The surface that the binder covered on its target, a bacterial glycosyltransferase, was made of several strands, a neighboring helix and the loops around them. The binder, an 84-residue miniprotein, lay across this patch with its first and third helices.

Target sequence: MDEKKILLGIFAKEPLPGKVKTRLTPPLSATQAAELYRLSLKETVEALSGGSFSPVIFYAGDPEYFRTAFPQVPLVSQGPGDLGMRLSRALGALLGAGEGAALVGSDSPDLPATLVKEALSALSRAEVVTIPARDGGYVLIGERRHHPELFRQIPWSTAAVLSETRARAEACGLSYLEVGAWEDIDDRPSLERFLRRSPDSATARFAAPILAGAAEGRPVIRGEGGAAADRPGG

Starting binder sequence: MSSKKKESKEDNEIFTEVFEVVLDYIDKIEDTDDKDEKKKAAKEAMKALKKLYKRLEKKGKNPRLKKFIEAKLKELADQLKELE

In silico complex, binder last:
Amino acid sequence: MDEKKILLGIFAKEPLPGKVKTRLTPPLSATQAAELYRLSLKETVEALSGGSFSPVIFYAGDPEYFRTAFPQVPLVSQGPGDLGMRLSRALGALLGAGEGAALVGSDSPDLPATLVKEALSALSRAEVVTIPARDGGYVLIGERRHHPELFRQIPWSTAAVLSETRARAEACGLSYLEVGAWEDIDDRPSLERFLRRSPDSATARFAAPILAGAAEGRPVIRGEGGAAADRPGG
Amino acid sequence: MSSKKKESKEDNEIFTEVFEVVLDYIDKIEDTDDKDEKKKAAKEAMKALKKLYKRLEKKGKNPRLKKFIEAKLKELADQLKELE
Repeated sequence: MDEKKILLGIFAKEPLPGKVKTRLTPPLSATQAAELYRLSLKETVEALSGGSFSPVIFYAGDPEYFRTAFPQVPLVSQGPGDLGMRLSRALGALLGAGEGAALVGSDSPDLPATLVKEALSALSRAEVVTIPARDGGYVLIGERRHHPELFRQIPWSTAAVLSETRARAEACGLSYLEVGAWEDIDDRPSLERFLRRSPDSATARFAAPILAGAAEGRPVIRGEGGAAADRPGG
Repeated sequence: MSSKKKESKEDNEIFTEVFEVVLDYIDKIEDTDDKDEKKKAAKEAMKALKKLYKRLEKKGKNPRLKKFIEAKLKELADQLKELE
């Protein structure tokens, strides 16, 4: 079989107001932050659904949302536990047919597919591969064989995630490569950098007017939205 | 639309079921050190995967999904041997 594809798990949440991108409220409303994330997820899945990839969405939230939004992509629950347990479970499930597997987030709508392909190709040379994130984590982690140790007792949500992962790979005698680097949209500064680097993305086009209003000193009040879903309904 | 779209949806459902079987197995073996419980979990997972494999064969060809199920069956068989 010459047409091998590496399975690529995309970690995603249901884009609910108040449950995603809360560090962007303000200047976004909860509804706007959820829509920004929804667009980021959509662009991520579209970019990684090309011929070189076999995406699987690992979701948190209502599976019916994901079935409706992404009917052509297999869906798997992330399951219970902390992030490390969920990442380890997902990689253990994806690894099988000998080439390796990787997990990627959905917070970088402009993560280049060529960078992801480069990282996956690096699994021919290393047991563990990451694409480092600016905040001290990673936007992608791949394995050739499963090593649950890489995910235990990691200080998730800190700047030490990448360095701890690297140290554990080295302590276990695993070859380890970092490929490129990228930056997620997590807060206002990272969103502003995203707008400059990828102004034509759907996510950027949605967010840019909102930030322009905030930069002119007009207060951005939580719950102020451009969409019809601004109000809670019964 | 075309039969290709319907087949892709059914293949995705089988992919999902395969992952659910594998994840259930992983969860069960992580919750115990009991050798007999691990054997039971492996046998249950193998039985479920064989059923999905037969379902896939009846629907035609998806060689990648077939190879994936075969690889998982081999992993489970090897783990069962180590427990016996």

Every structure and every change in binding described here was computed, and none was measured. Each candidate carried one or two swaps and was compared with the parent, meaning the best design up to that point.

The first candidate, L23M, was predicted to improve on the starting design. On the binder's first helix, Leu23 had rested against the target's Arg89 and Ala93. Methionine kept both and also reached Phe58 and Val76, so its longer, flexible side chain probably filled the hydrophobic space between the target's helix and strands more fully. The swap was carried forward.

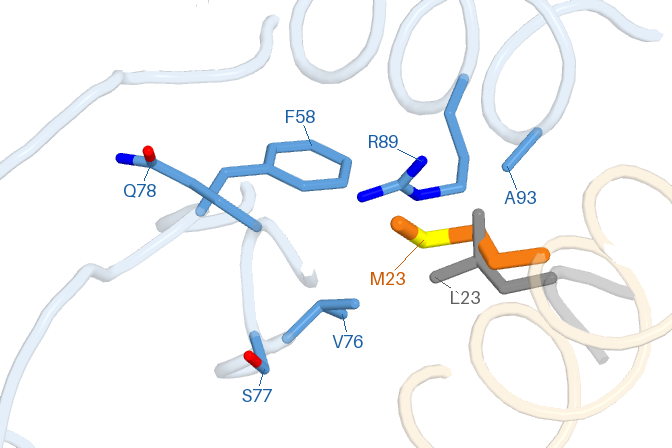
L23M near the target's Phe58, Val76, Arg89 and Ala93, with the old side chain gray, the new one orange and target residues blue. Dashes in these pictures mark polar contacts in a single prediction; the text follows the consensus of the predictions, so the two can differ.

For I26F, much weaker binding was computed. One turn along the same helix, Ile26 had lain on the target's Gly92, whereas phenylalanine leaned on Arg89 instead. New contacts formed nearby, including a salt bridge from binder Glu30 to Arg89, but binder Thr16 lost its hydrogen bond to the backbone of target Leu75. The ring may have nudged the helix out of place.

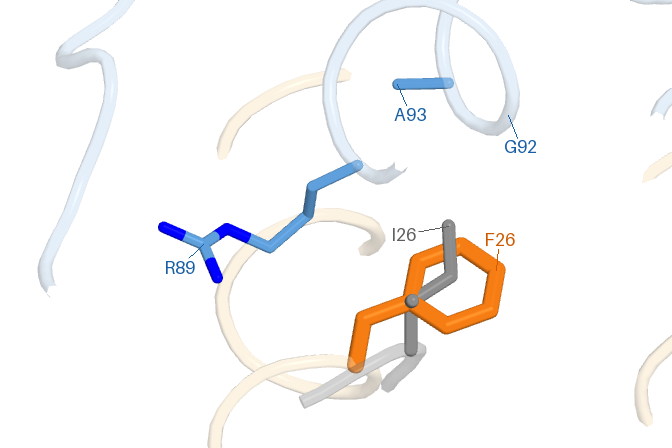
I26F beside the target's Arg89, Gly92 and Ala93.

With T16S and I26M introduced together, predicted affinity rose. Serine preserved threonine's hydrogen bond to the target's Leu75 backbone, while methionine stayed on Gly92 and added Arg89. That extra packing was a plausible cause, but neither swap was tested alone. Both entered the parent.

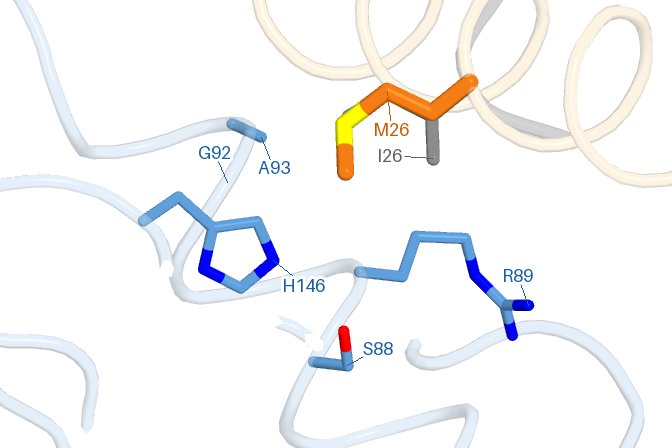
I26M beside the target's Arg89, Gly92 and Ala93.

S16I made modelled binding deteriorate sharply against the new parent. Isoleucine touched the target's Pro74 but had no hydroxyl to offer the Leu75 backbone. Although binder Phe15 gained contact with target Val56, the added packing apparently could not replace the hydrogen bond.

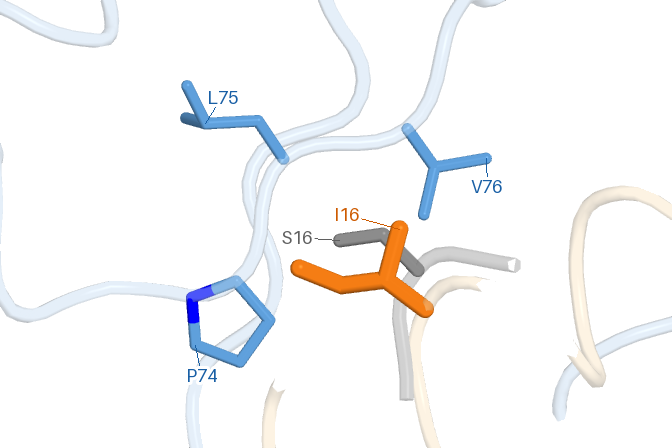
S16I next to the target's Pro74, Leu75 and Val76.

The M26F variant lost a great deal of predicted affinity. Phenylalanine met the same target residues as methionine, Arg89 and Gly92, so the contacts did not explain the loss. A rigid ring perhaps settled less easily onto the target's helix.

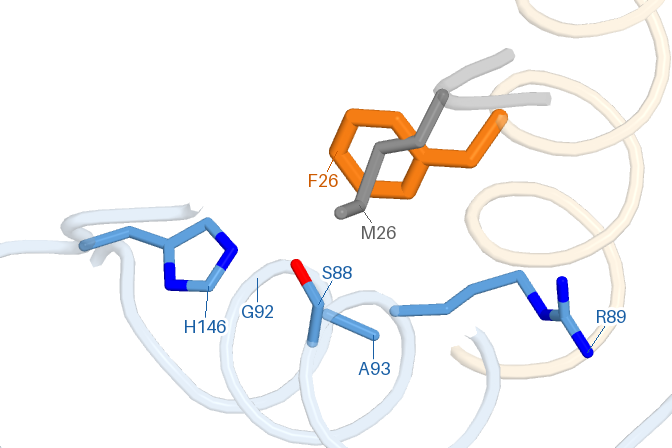
M26F facing the target's Ser88, Arg89, Gly92 and Ala93.

M26Q was a large predicted step back from the parent. Glutamine stayed on the target's Gly92 and hydrogen-bonded to its backbone, but it let go of Arg89, and binder Phe68 slipped off target Leu94. The new bond probably did not repay the lost packing and the cost of stripping water from an amide.

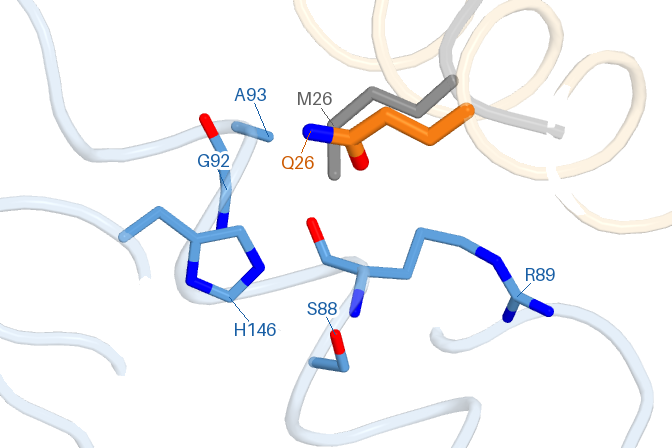
M26Q facing the target's Arg89, Gly92 and Ala93.

Computed binding for S16F with R64D was far weaker, and no reliable bound arrangement emerged. In the parent, Ser16 had bonded to the target's Leu75 backbone, while Arg64, on the binder's third helix, had touched target Lys5 and bonded to Ser54. A bulky ring at the first site or a short acidic side chain at the second could have been responsible.

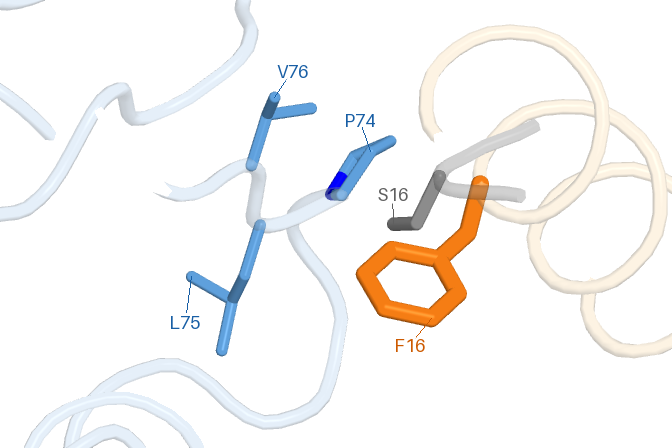
S16F by the target's Pro74, Leu75 and Val76.

When M26A and F68R were introduced, predicted affinity fell steeply, and the binder could not be placed with confidence. Alanine removed most of the side chain that had covered the target's Arg89 and Gly92. Arginine put a charge where the third helix's Phe68 had nestled against target Leu7 and Leu94. Either could have done the damage.

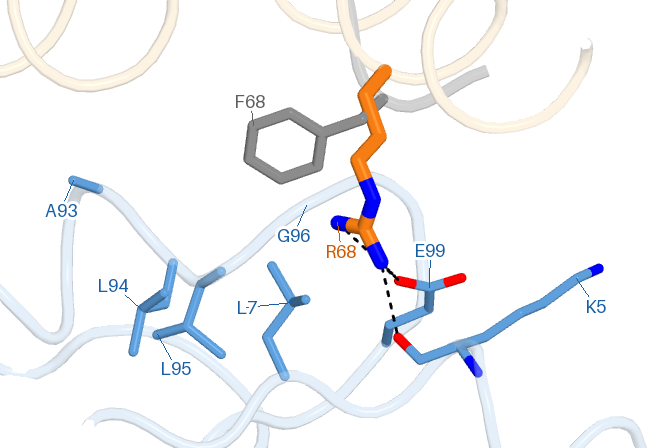
F68R among the target's Lys5, Leu7, Leu94 and Gly96.

Under S16Y, modelled binding worsened greatly, again without a trustworthy pose. Tyrosine had a hydroxyl, as serine did, but at the far end of a large ring. Bonding to the target's Leu75 backbone therefore seemed to need a hydroxyl held close to the binder's helix.

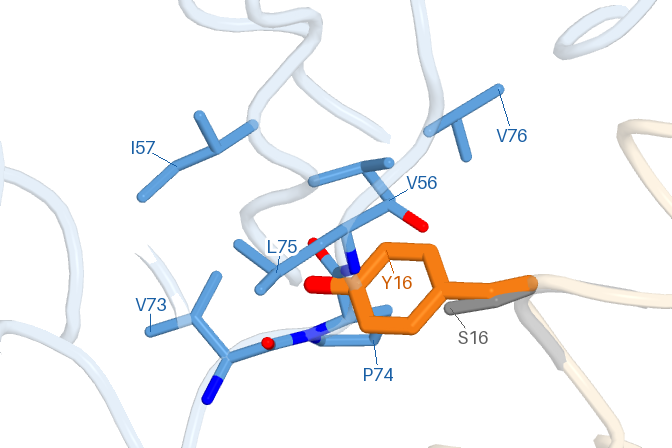
S16Y, laid onto the parent's pose, near the target's Val56, Pro74, Leu75 and Val76.

The M26Y variant was expected to lose much of the parent's affinity. Tyrosine kept the contact with the target's Gly92 but gave up Arg89. Together with both phenylalanine candidates, it suggested that this site accommodated aromatic rings poorly.

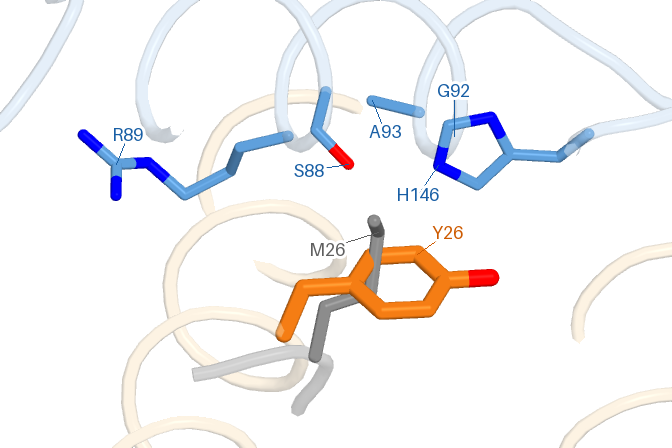
M26Y facing the target's Ser88, Arg89, Gly92 and Ala93.

M23E was a severe regression in the predictions and yielded no dependable pose. Met23 had sat among the target's Phe58, Val76, Arg89 and Ala93. Even with an arginine nearby, burying a carboxylate in such greasy surroundings was probably too costly.

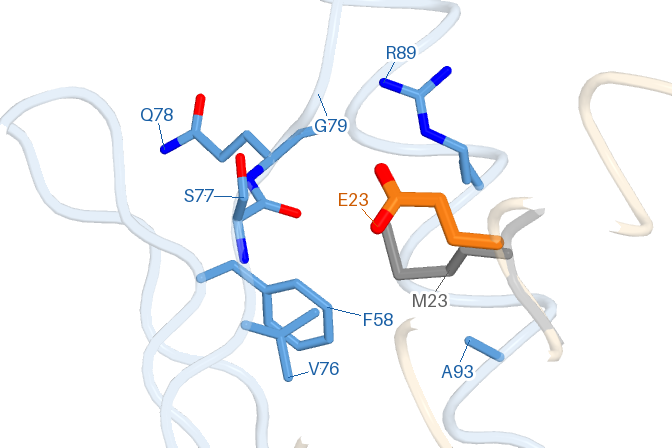
M23E, superimposed on the parent's pose, near the target's Phe58, Val76, Arg89 and Ala93.

For L56A, tighter binding was computed. This position lay on the binder's second helix, and neither leucine nor alanine made lasting contact with the target. The interface offered no explanation, though a change in how the binder's helices packed together was conceivable. The swap joined the parent.

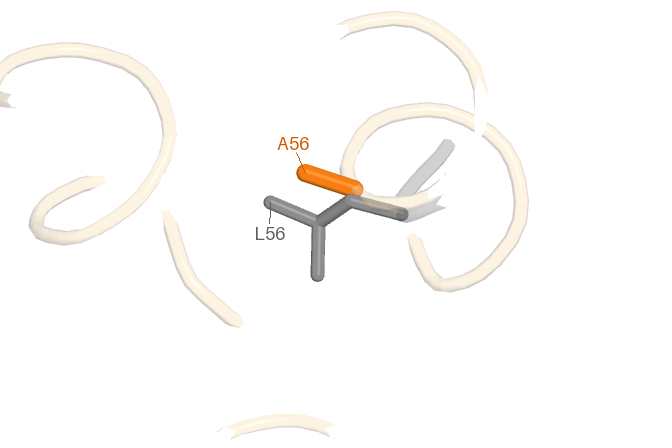
L56A, with no target residue close enough to be drawn.

With N12A and V22F in the first helix, predicted affinity fell. Alanine still touched the target's loop from Gln72 to Pro74 but lacked asparagine's hydrogen bond to the Gln72 backbone, although binder Glu7 picked up a bond to that residue. Phenylalanine failed to keep valine's contact with target Ala93. Binder Phe19, Met23 and Asp27 also lost some packing, and the blame could not be divided between the swaps.

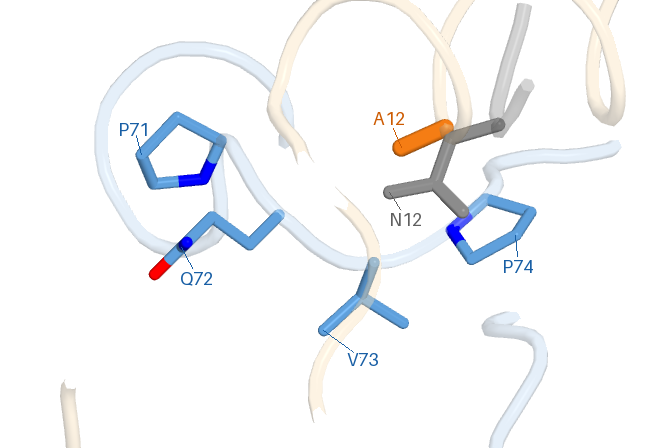
N12A along the target's Gln72, Val73 and Pro74.

The pairing of A71P and K72R made modelled binding deteriorate badly. Binder Lys72 had hydrogen-bonded to the backbone of target Gly92, Ala93 and Leu95, where the target's helix ended, and arginine kept only Ala93. Ala71 had merely grazed target Ala97, and proline grazed Gly96, while binder Phe68 lost Leu94. The missing bonds, a proline distorting the third helix, or both might have accounted for the result.

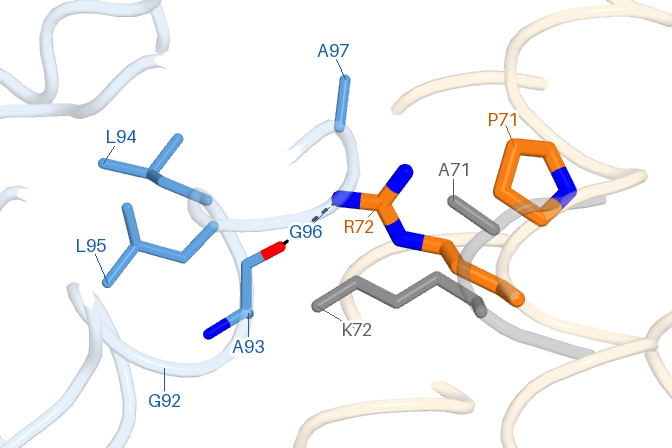
K72R and A71P beside the target's stretch from Gly92 to Ala97.

The E30K variant roughly kept its predicted affinity. Binder Glu30 had only brushed the target's Arg152, and lysine brought a like charge near Arg89. Charge at this edge of the interface seemed to matter little, perhaps because water screened it. The parent kept glutamate.

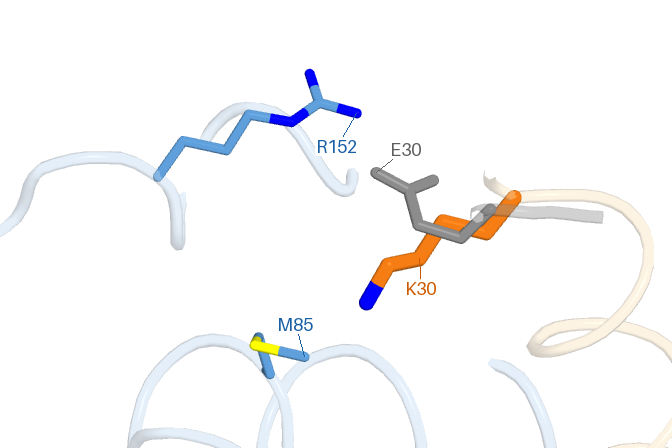
E30K near the target's Met85 and Arg152.

F19L was a predicted improvement on the parent. Binder Phe19 had packed against the target's Leu7, Val56, Val76, Ala93 and Leu94, and leucine held all but Leu7. Binder Phe15 now reached Leu7 and Val56, and Met26 reached Ala93, suggesting that the smaller side chain let its neighbors settle closer. The swap was retained.

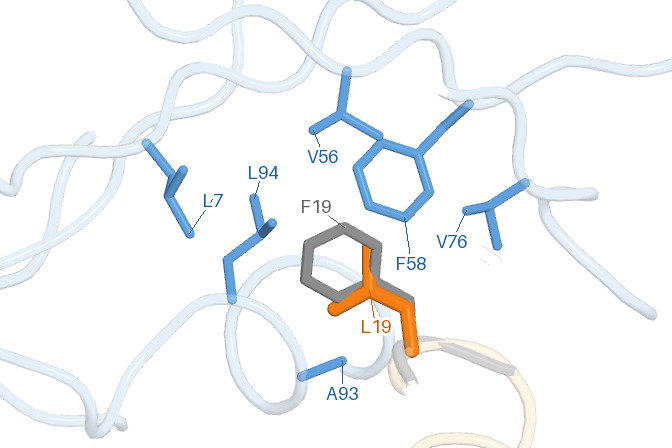
F19L among the target's Leu7, Val56, Val76, Ala93 and Leu94.

For D27Y, computed binding was essentially unaltered. Binder Asp27 had formed a salt bridge with the target's Arg89, whereas tyrosine lay against Arg89 and Pro80. Binder Met23 exchanged Val76 for Gln78 and Ala90, and Met26 lost Ala93. Gains and losses apparently balanced, and aspartate stayed.

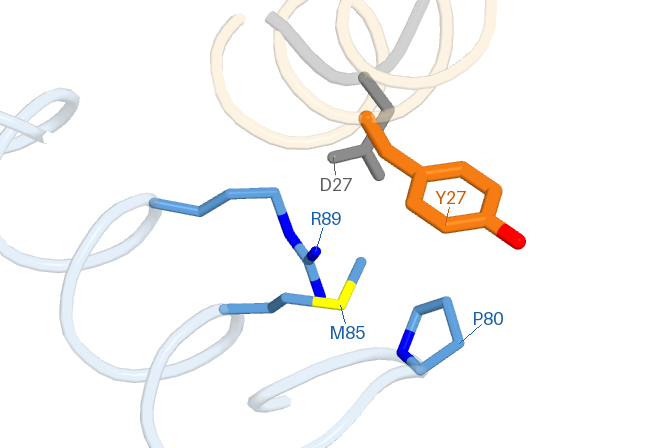
D27Y near the target's Pro80, Met85 and Arg89.

The best design overall combined T16S, F19L, L23M, I26M and L56A. It was predicted to bind far better than the starting design, with a confidently modelled interface.

Final binder sequence: MSSKKKESKEDNEIFSEVLEVVMDYMDKIEDTDDKDEKKKAAKEAMKALKKLYKRAEKKGKNPRLKKFIEAKLKELADQLKELE

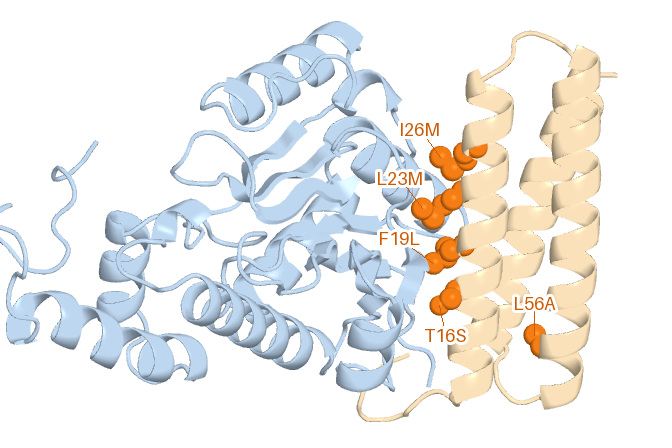
The final complex, with the target pale blue, the binder pale orange and the side chains that differed from the start as orange spheres.

Taken together, the predictions favored a hydrophobic center built from nonaromatic side chains on the binder's first helix. Leu19 covered the target's Val56, Val76, Ala93 and Leu94, Met23 reached Phe58, and Met26 lay along Arg89, Gly92 and Ala93. Binder Phe15, Val22 and Phe68 completed the packing.

Around that center, the favored design held the target's backbone with hydrogen bonds, from binder Asn12 to Gln72, Ser16 to Leu75, and Lys72 to the end of the target's helix. Binder Arg64 also bonded to target Ser54. Position 16 did best with a small hydroxyl side chain, while the evidence for keeping positions 12, 22, 64, 68, 71 and 72 came only from paired swaps. Binder positions 27 and 30, at the rim, each tolerated the replacement tried. The predictions argued against bulky side chains at 16, an acid at 23, and aromatic rings or glutamine at 26.